# Side-chain changes in a minibinder against a surface-adhesin protein E-like domain

The target is a surface-adhesin protein E-like domain-containing protein from a Burkholderiaceae bacterium, and the sequence used may be a single domain of it. The site consists mainly of strands and neighbouring loops, with a mixture of nonpolar, polar and charged side chains.

Target sequence: MRYLNLIFLVFISSNVLSASWIEVGDAIYVDVNSIKKDKGLVFYSSLENMTTMGLNSVVVTHEANCAKRQVKELNILYYGQPMGQGELVEKKTLNNIKSIEPNTKKYYAMKFACQKAK

Starting minibinder, 72 residues: QMPYVEIENATKEFFDLYIEYYRELKKEYPELAEDIDKVIAQLEKLKNGPQTKAAIKKLQLLIIKVYEKIQN

The two are predicted to dock like this:
């Protein structure tokens, strides 16, 4: 009887870094693993938990010019549960540049990302 | 602050809490009264009727519309 050599194909799935949400203000978080610097701009994802029924968190991806305190919001993802959990309810792609006012939730998120970016 | 509850597990009392929340929000943002009234109407529909996936999705999209207008 011949032995059938079973070649185990080990599918090594890519290790995708999961979100690591750090609270930077009341009900606002930054994903530390999302922070990247590229061509002098800082990219990061923020999350806000909301107090509205049926839509309980929103994740926004950003491209920040830290020196100008300006961000471009790239994507907005609305989730049905807090902390980006549950169904993705809606996704919008944006391209609006916003100046960030000091001492706002968005300011604390941008400040944290700009300080952490290498 | 409003408690976090999945709509599919919501009680009639929980729907009443959210209806009152949006009534108070309408006082703060009277310029959004039409959009907020649509949210309230859909909440009442879900409270008093079947909580179908389509009806829940409609509620969520109406809430997003109000949220985005407040942010602008």
């Amino acid at each position: 009887m011949r032995y059938l050599n079973l070649i185990f194909l080990v599918f090594i799935s890519s290790n995708v870094l999961s979100a690591s949400w750090i609270e930077v203000g009341d009900a606002i978080y930054v994903d530390v693993n999302s922070i990247k610097k590229d061509k002098g701009l800082v990219f990061y994802s923020s999350l806000e938990n909301m107090t509205t029924m049926g839509l309980n968190s929103v994740v926004v991806t950003h491209e920040a010019n830290c020196a100008k305190r300006q961000v471009k919001e790239l994507n907005i993802l609305y989730y049905g549960q807090p902390m980006g959990q549950g169904e993705l309810v809606e996704k919008k792609t944006l391209n609006n540049i916003k100046s960030i006012e000091p001492n706002t939730k968005k300011y604390y998120a941008m400040k944290f990302a700009c300080q952490k970016a290498k | 602050q409003m408690p976090y509850v999945e709509i599919e597990n919501a009680t009639k009392e929980f729907f009443d809490l959210y209806i009152e929340y949006y009534r108070e929000l309408k006082k703060e943002y009277p310029e959004l009264a039409e959009d907020i009234d649509k949210v309230i109407a859909q909440l009442e529909k879900l409270k008093n009727g079947p909580q179908t996936k389509a009806a829940i999705k409609k509620l969520q999209l109406l809430i997003i519309k109000v949220y985005e207008k407040i942010q602008n």

All structures and effects described here are model-based predictions, and none has been checked by experiment.

At the start, binder Ile7, in the N-terminal loop, and Phe15 and Tyr18, in helix 1, meet the target loop around Met53. Binder Tyr4 rests on target Asn56 and Pro82, while helix 3 runs across target Leu55, Tyr78, Val89, Glu90 and Lys92. Each mutant is made from, and compared with, the best design so far, called the incumbent.

## 1. Y18F

Y18F is predicted to diminish binding, so the starting design stays. Binder Tyr18 lies against target Thr52 and Met53. Phenylalanine lacks only the hydroxyl, yet the mutant cannot be placed reliably on the target, which leaves no new contacts to explain the result.

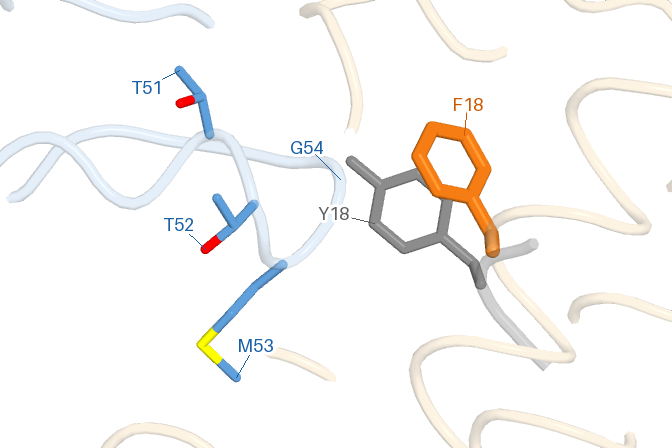
Y18F, with the old side chain in gray, the new one in orange and target Thr51, Thr52, Met53 and Gly54 in blue. Dashes in these pictures mark polar contacts in a single prediction; a bond that most other predictions lack is treated as absent in the text.

## 2. F14H

F14H is predicted to be tolerated, without gain, and is not kept. Binder Phe14 in helix 1 only grazes target Met53, and the more polar histidine makes no lasting target contact. Binder Tyr18 also loses its packing against that methionine, at no evident cost.

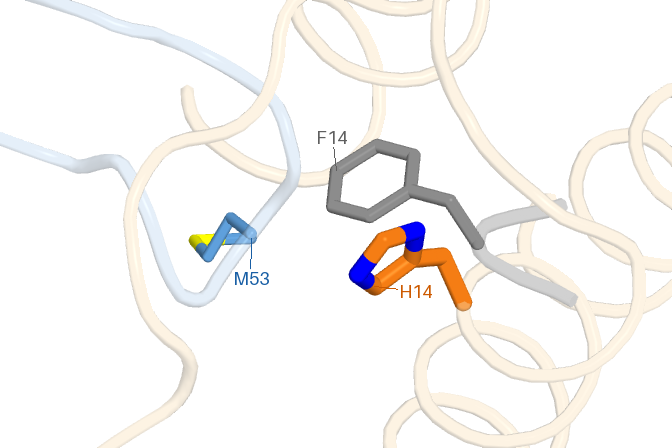
F14H beside target Met53.

## 3. Q51R+I63Q

Q51R+I63Q is predicted to boost binding and becomes the incumbent. Binder loop position 51 has no stable target contact before or after. In helix 3, Ile63 lies against target Thr52 and Leu55, whereas Gln63 meets Thr52 and Met53 and hydrogen-bonds to the Met53 backbone. Binder Tyr18 gains target Thr51, and binder Tyr4 leaves target Asn56. An amide pairing with exposed loop backbone is a plausible source of the gain, but neither change is tested alone.

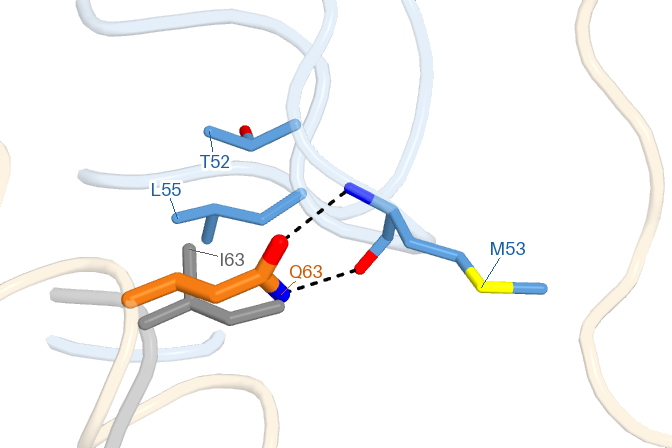
I63Q with target Thr52, Met53 and Leu55.

## 4. Y18F

On the new incumbent, Y18F is predicted to leave binding about the same and is not adopted. Binder Phe18 covers target Thr51, Thr52 and Met53 just as tyrosine does. The hydroxyl looks dispensable here, although removing it is unfavorable in the starting design, so the effect appears to depend on the surrounding sequence.

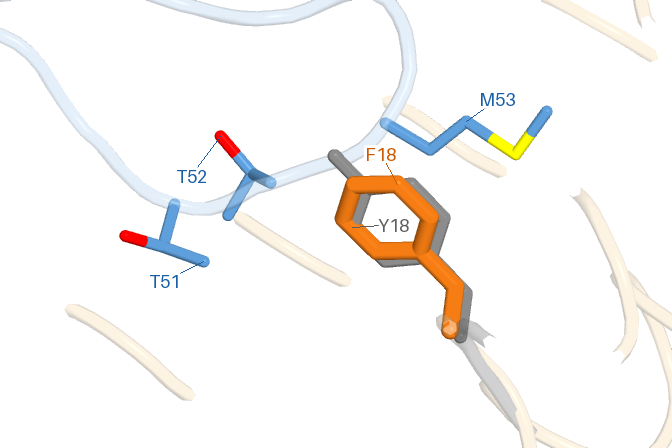
Y18F with target Thr51, Thr52 and Met53.

## 5. F15W+Q63E

The F15W+Q63E mutant is predicted to bind worse and is dropped. Binder Trp15 loses the contact that phenylalanine makes with target Met53. Binder Glu63 still touches that methionine but leaves target Thr52, and its backbone hydrogen bond moves from Met53 to Gly54. The indole may be too bulky, or a carboxylate, which cannot donate hydrogen bonds, may suit the loop less than an amide.

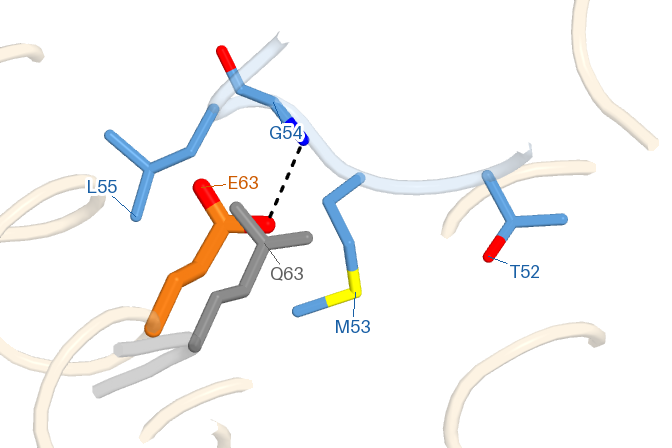
Q63E with target Thr52, Met53, Gly54 and Leu55.

## 6. Y18D+E68K

Y18D+E68K is predicted to destabilize the complex, and the incumbent stands. Binder Asp18 gives up target Thr51 and hydrogen-bonds to the target Met53 backbone, while binder Gln63 loses its own bond there. In helix 3, Glu68 hydrogen-bonds to target Tyr78 and forms a salt bridge with target Lys92. Lys68 instead pairs with target Glu90 and brings a like charge close to Lys92. Either that repulsion or the loss of the aromatic ring could be responsible.

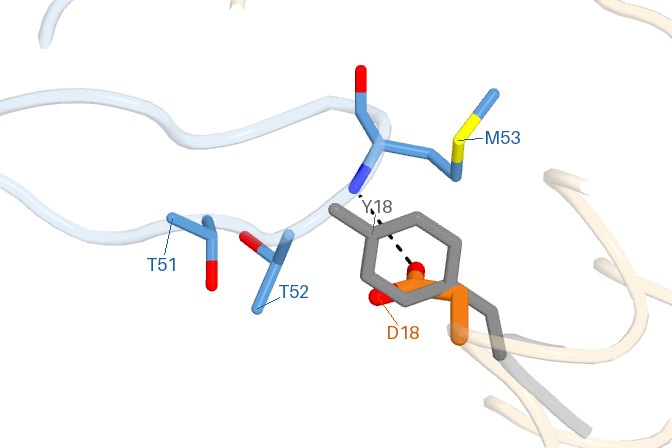
Y18D with target Thr51, Thr52 and Met53.

## 7. L59V

L59V is predicted to be neutral and is not carried forward. Binder Leu59 in helix 3 only brushes target Met53, and the shorter valine has no persistent target contact, so there seems to be little to lose.

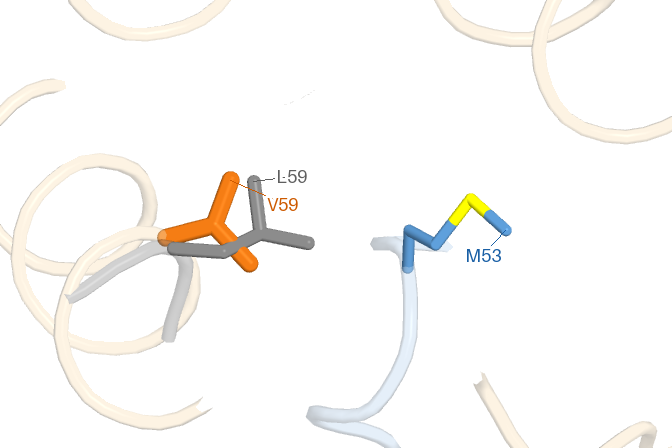
L59V near target Met53.

## 8. Q71E

With Q71E, predicted binding is essentially unchanged, and the incumbent remains. Binder Gln71, at the end of helix 3, skims target Lys106, and Glu71 skims both Lys98 and Lys106. The charges are complementary, but no salt bridge forms. Elsewhere, binder Phe14 loses the packing on target Met53 that it has in this incumbent.

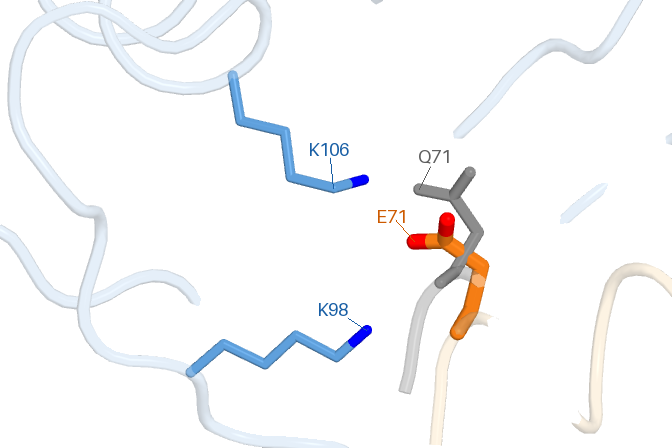
Q71E with target Lys98 and Lys106.

## 9. I64D

I64D is predicted to be severely damaging and is discarded. Binder Ile64 in helix 3 sits among target Leu55, Tyr78 and Glu90, and the mutant yields no trustworthy bound arrangement. Aspartate would put a charge against nonpolar side chains and beside another carboxylate, a likely reason for the large loss.

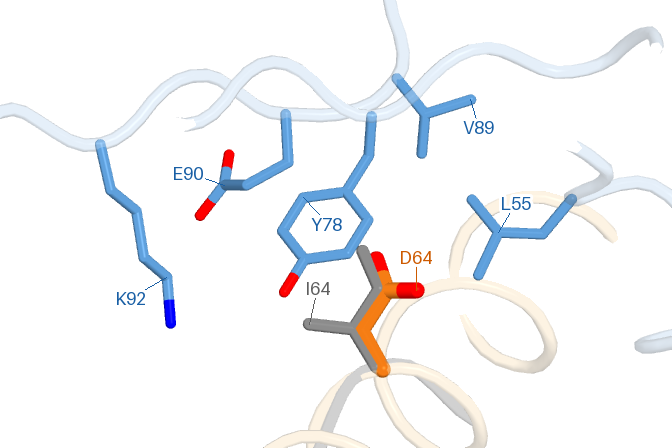
I64D laid onto the earlier design's pose, with target Leu55, Tyr78, Val89, Glu90 and Lys92.

## 10. F14H

Made in the Q51R+I63Q background, F14H is predicted to be advantageous and joins the incumbent. Binder Phe14 rests on target Met53, which His14 hardly reaches. Meanwhile, binder Tyr4 gains packing with target Asn56, and binder Gln60 with target Gly54. The benefit may therefore be indirect, through a small shift in how the binder sits. The same change is neutral in the starting design.

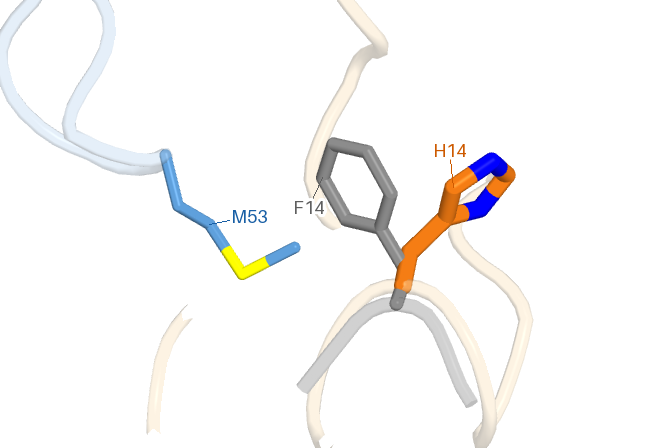
F14H and target Met53.

## 11. F15W

F15W alone is predicted to diminish binding and is not kept. Binder Trp15 retains the packing on target Met53, while binder Met2 gains target Thr51 and binder Leu59 gains target Met53. These added contacts do not explain the loss, though the larger ring may fit less comfortably.

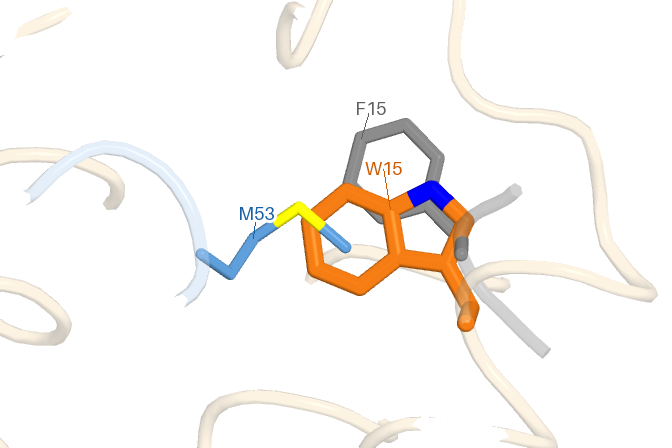
F15W next to target Met53.

## 12. Q63H+I64T

The Q63H+I64T mutant is predicted to bind far worse, leaving the incumbent in place. In this incumbent, binder Gln63 hydrogen-bonds to the backbone of target Thr52, Gly54 and Leu55; His63 bonds to that of Met53 instead. Binder Thr64 keeps target Leu55 and Tyr78 but loses Val89 and Glu90. A new hydrogen bond from binder Asn72 to target Lys98 does not compensate. Reduced nonpolar bulk at position 64 would fit the I64D result, but the histidine may also contribute.

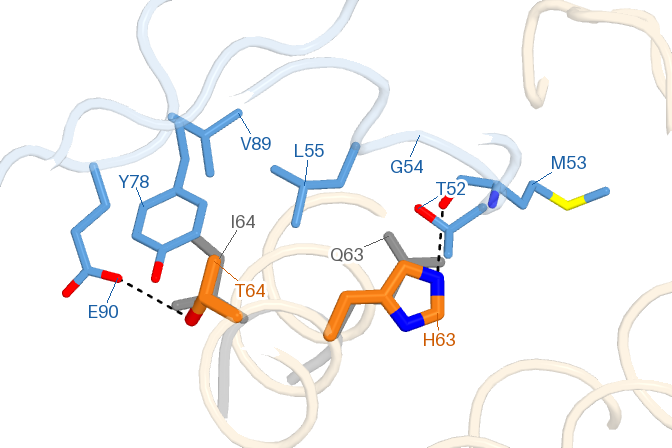
Q63H+I64T with target Thr52 to Leu55, Tyr78, Val89 and Glu90.

## 13. Y4N

Y4N is predicted to destabilize the complex and is set aside. Binder Tyr4 spans target Asn56, Gln81 and Pro82, whereas Asn4 reaches only the proline. Binder Met2 gains target Thr51, and binder Gln60 loses its packing on target Gly54. A broad ring probably covers this patch better than a short amide.

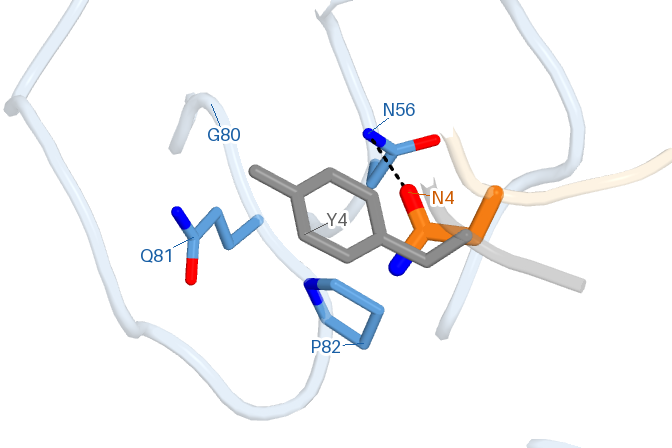
Y4N with target Asn56, Gly80, Gln81 and Pro82.

## 14. F15Q

F15Q is predicted to diminish binding sharply and is rejected. Unlike phenylalanine, binder Gln15 has no steady hold on target Met53. Binder Ile7 also leaves that methionine, binder Tyr18 leaves target Thr52, and the binder's N-terminal contacts rearrange. Together with F15W, this suggests that the methionine is best served by a nonpolar partner of about phenylalanine's size.

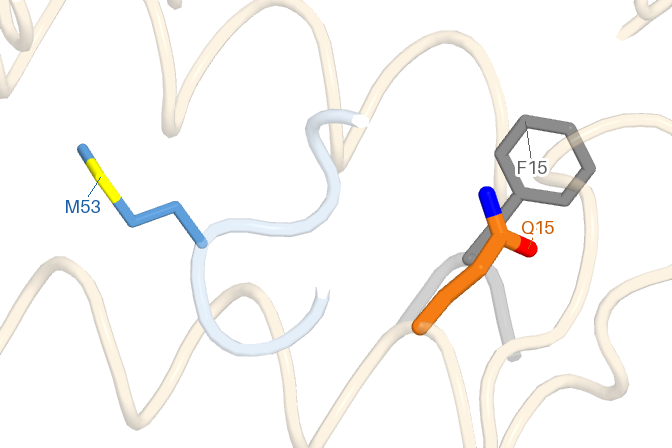
F15Q beside target Met53.

## 15. Y67I

Y67I is predicted to be damaging, so tyrosine stays. Binder Tyr67 in helix 3 lies against target Met50 and Tyr78, while Ile67 makes only glancing contact with these and with target Thr52 and Leu55. Isoleucine is hydrophobic but apparently lacks the ring's reach and flat face.

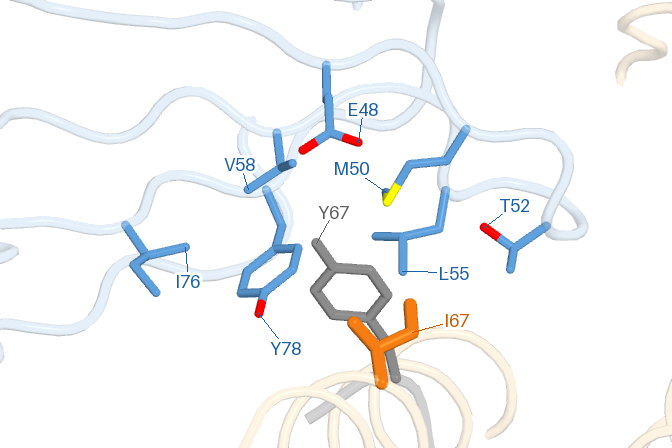
Y67I with target residues including Met50, Thr52, Leu55 and Tyr78.

## 16. K57F

K57F is predicted to destabilize the complex greatly and is not retained. Binder Lys57 in helix 3 both touches target Val89 and hydrogen-bonds to its backbone. Phe57 preserves the packing, but its side chain has no donor. The lost bond, which may pin the helix to the target strand, is the likeliest cause.

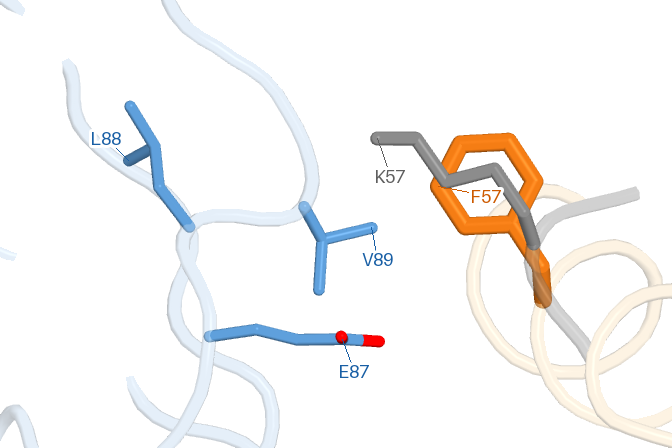
K57F with target Glu87, Leu88 and Val89.

## 17. L59H

L59H is predicted to be tolerated but does not displace the incumbent. Binder Leu59 here just grazes target Gly54, and His59 adds a hydrogen bond to the target Met53 backbone. Binder Gln60 loses its packing on target Gly54, possibly offsetting the new bond.

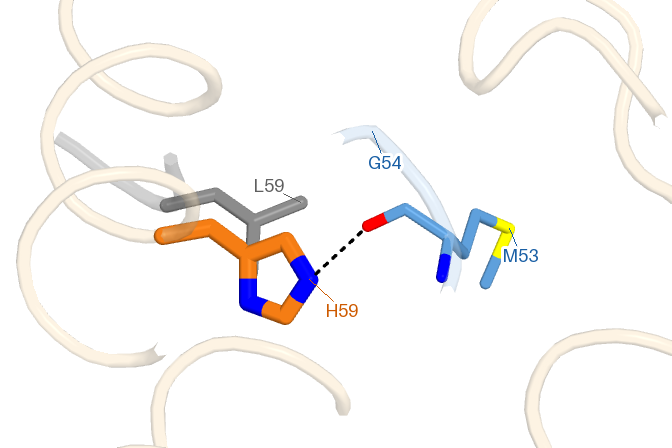
L59H with target Met53 and Gly54.

## 18. I7Y

The I7Y mutant is predicted to bind worse and is dropped. Binder Ile7 rests on target Met53, whereas Tyr7 lies against target Gly54 and hydrogen-bonds to its backbone. Binder Phe15 and Tyr18 both lose the methionine, although new contacts form with target Thr52 and Gly54. The larger side chain seems to disrupt the nonpolar cluster around target Met53.

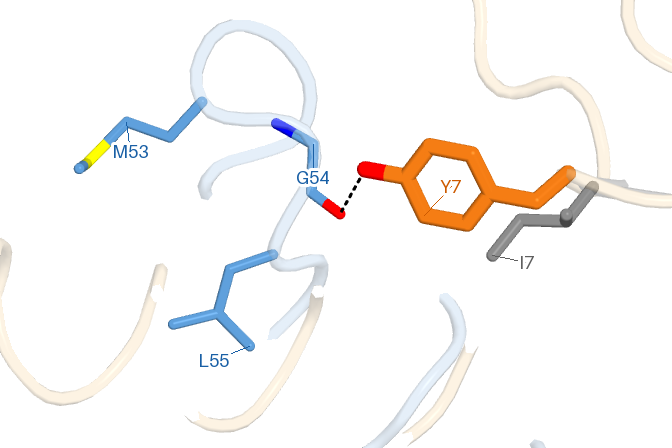
I7Y with target Met53, Gly54 and Leu55.

## 19. Y22E

Y22E is predicted to stabilize the complex and is carried forward. Binder position 22 in helix 1 only brushes target Thr52, whether as tyrosine or glutamate. Binder Met2 gains target Thr51, and binder Gln60 loses its packing on target Gly54. These small shifts do not clearly account for the improvement.

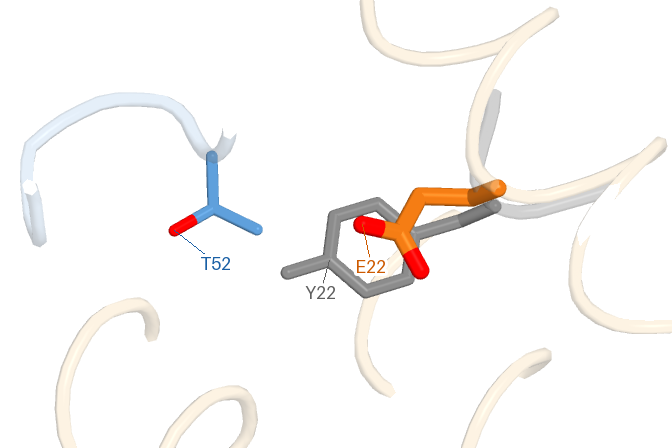
Y22E near target Thr52.

## The final design and the target's preferences

The best design overall carries F14H+Y22E+Q51R+I63Q. It is predicted to bind far better than the start, and its interface is modelled with confidence.

Final sequence: QMPYVEIENATKEHFDLYIEYERELKKEYPELAEDIDKVIAQLEKLKNGPRTKAAIKKLQLLQIKVYEKIQN

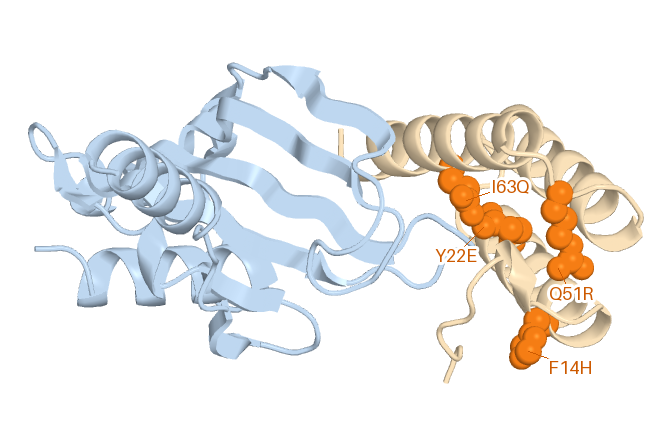
The final complex, with the target in pale blue, the binder in pale orange and the side chains that differ from the start as orange spheres.

Around target Met53, the predictions favor a nonpolar cluster of binder Ile7, Phe15 and an aromatic residue at 18, where tyrosine is the safer choice. They also favor hydrogen bonds to the target backbone, from binder Lys57 to Val89 and probably from binder Gln63 to the Met53 loop, although position 63 is only ever changed alongside another.

Against target Leu55 and Tyr78, the favored partner is a hydrophobic side chain such as binder Ile64. Broad rings suit binder position 67, against target Met50 and Tyr78, and position 4, against target Asn56, Gln81 and Pro82. Binder Glu68 complements target Tyr78 and Lys92, though its contribution is not isolated. At the margins, binder His14 and Glu22 help in the backgrounds where they are adopted, while positions 59 and 71 are indifferent to the changes tried.

The predictions argue most strongly against a negative charge at binder position 64, a polar side chain at 15 and loss of the donor at 57. They also disfavor larger residues at 7 and 15 and removal of the rings at 4 and 67.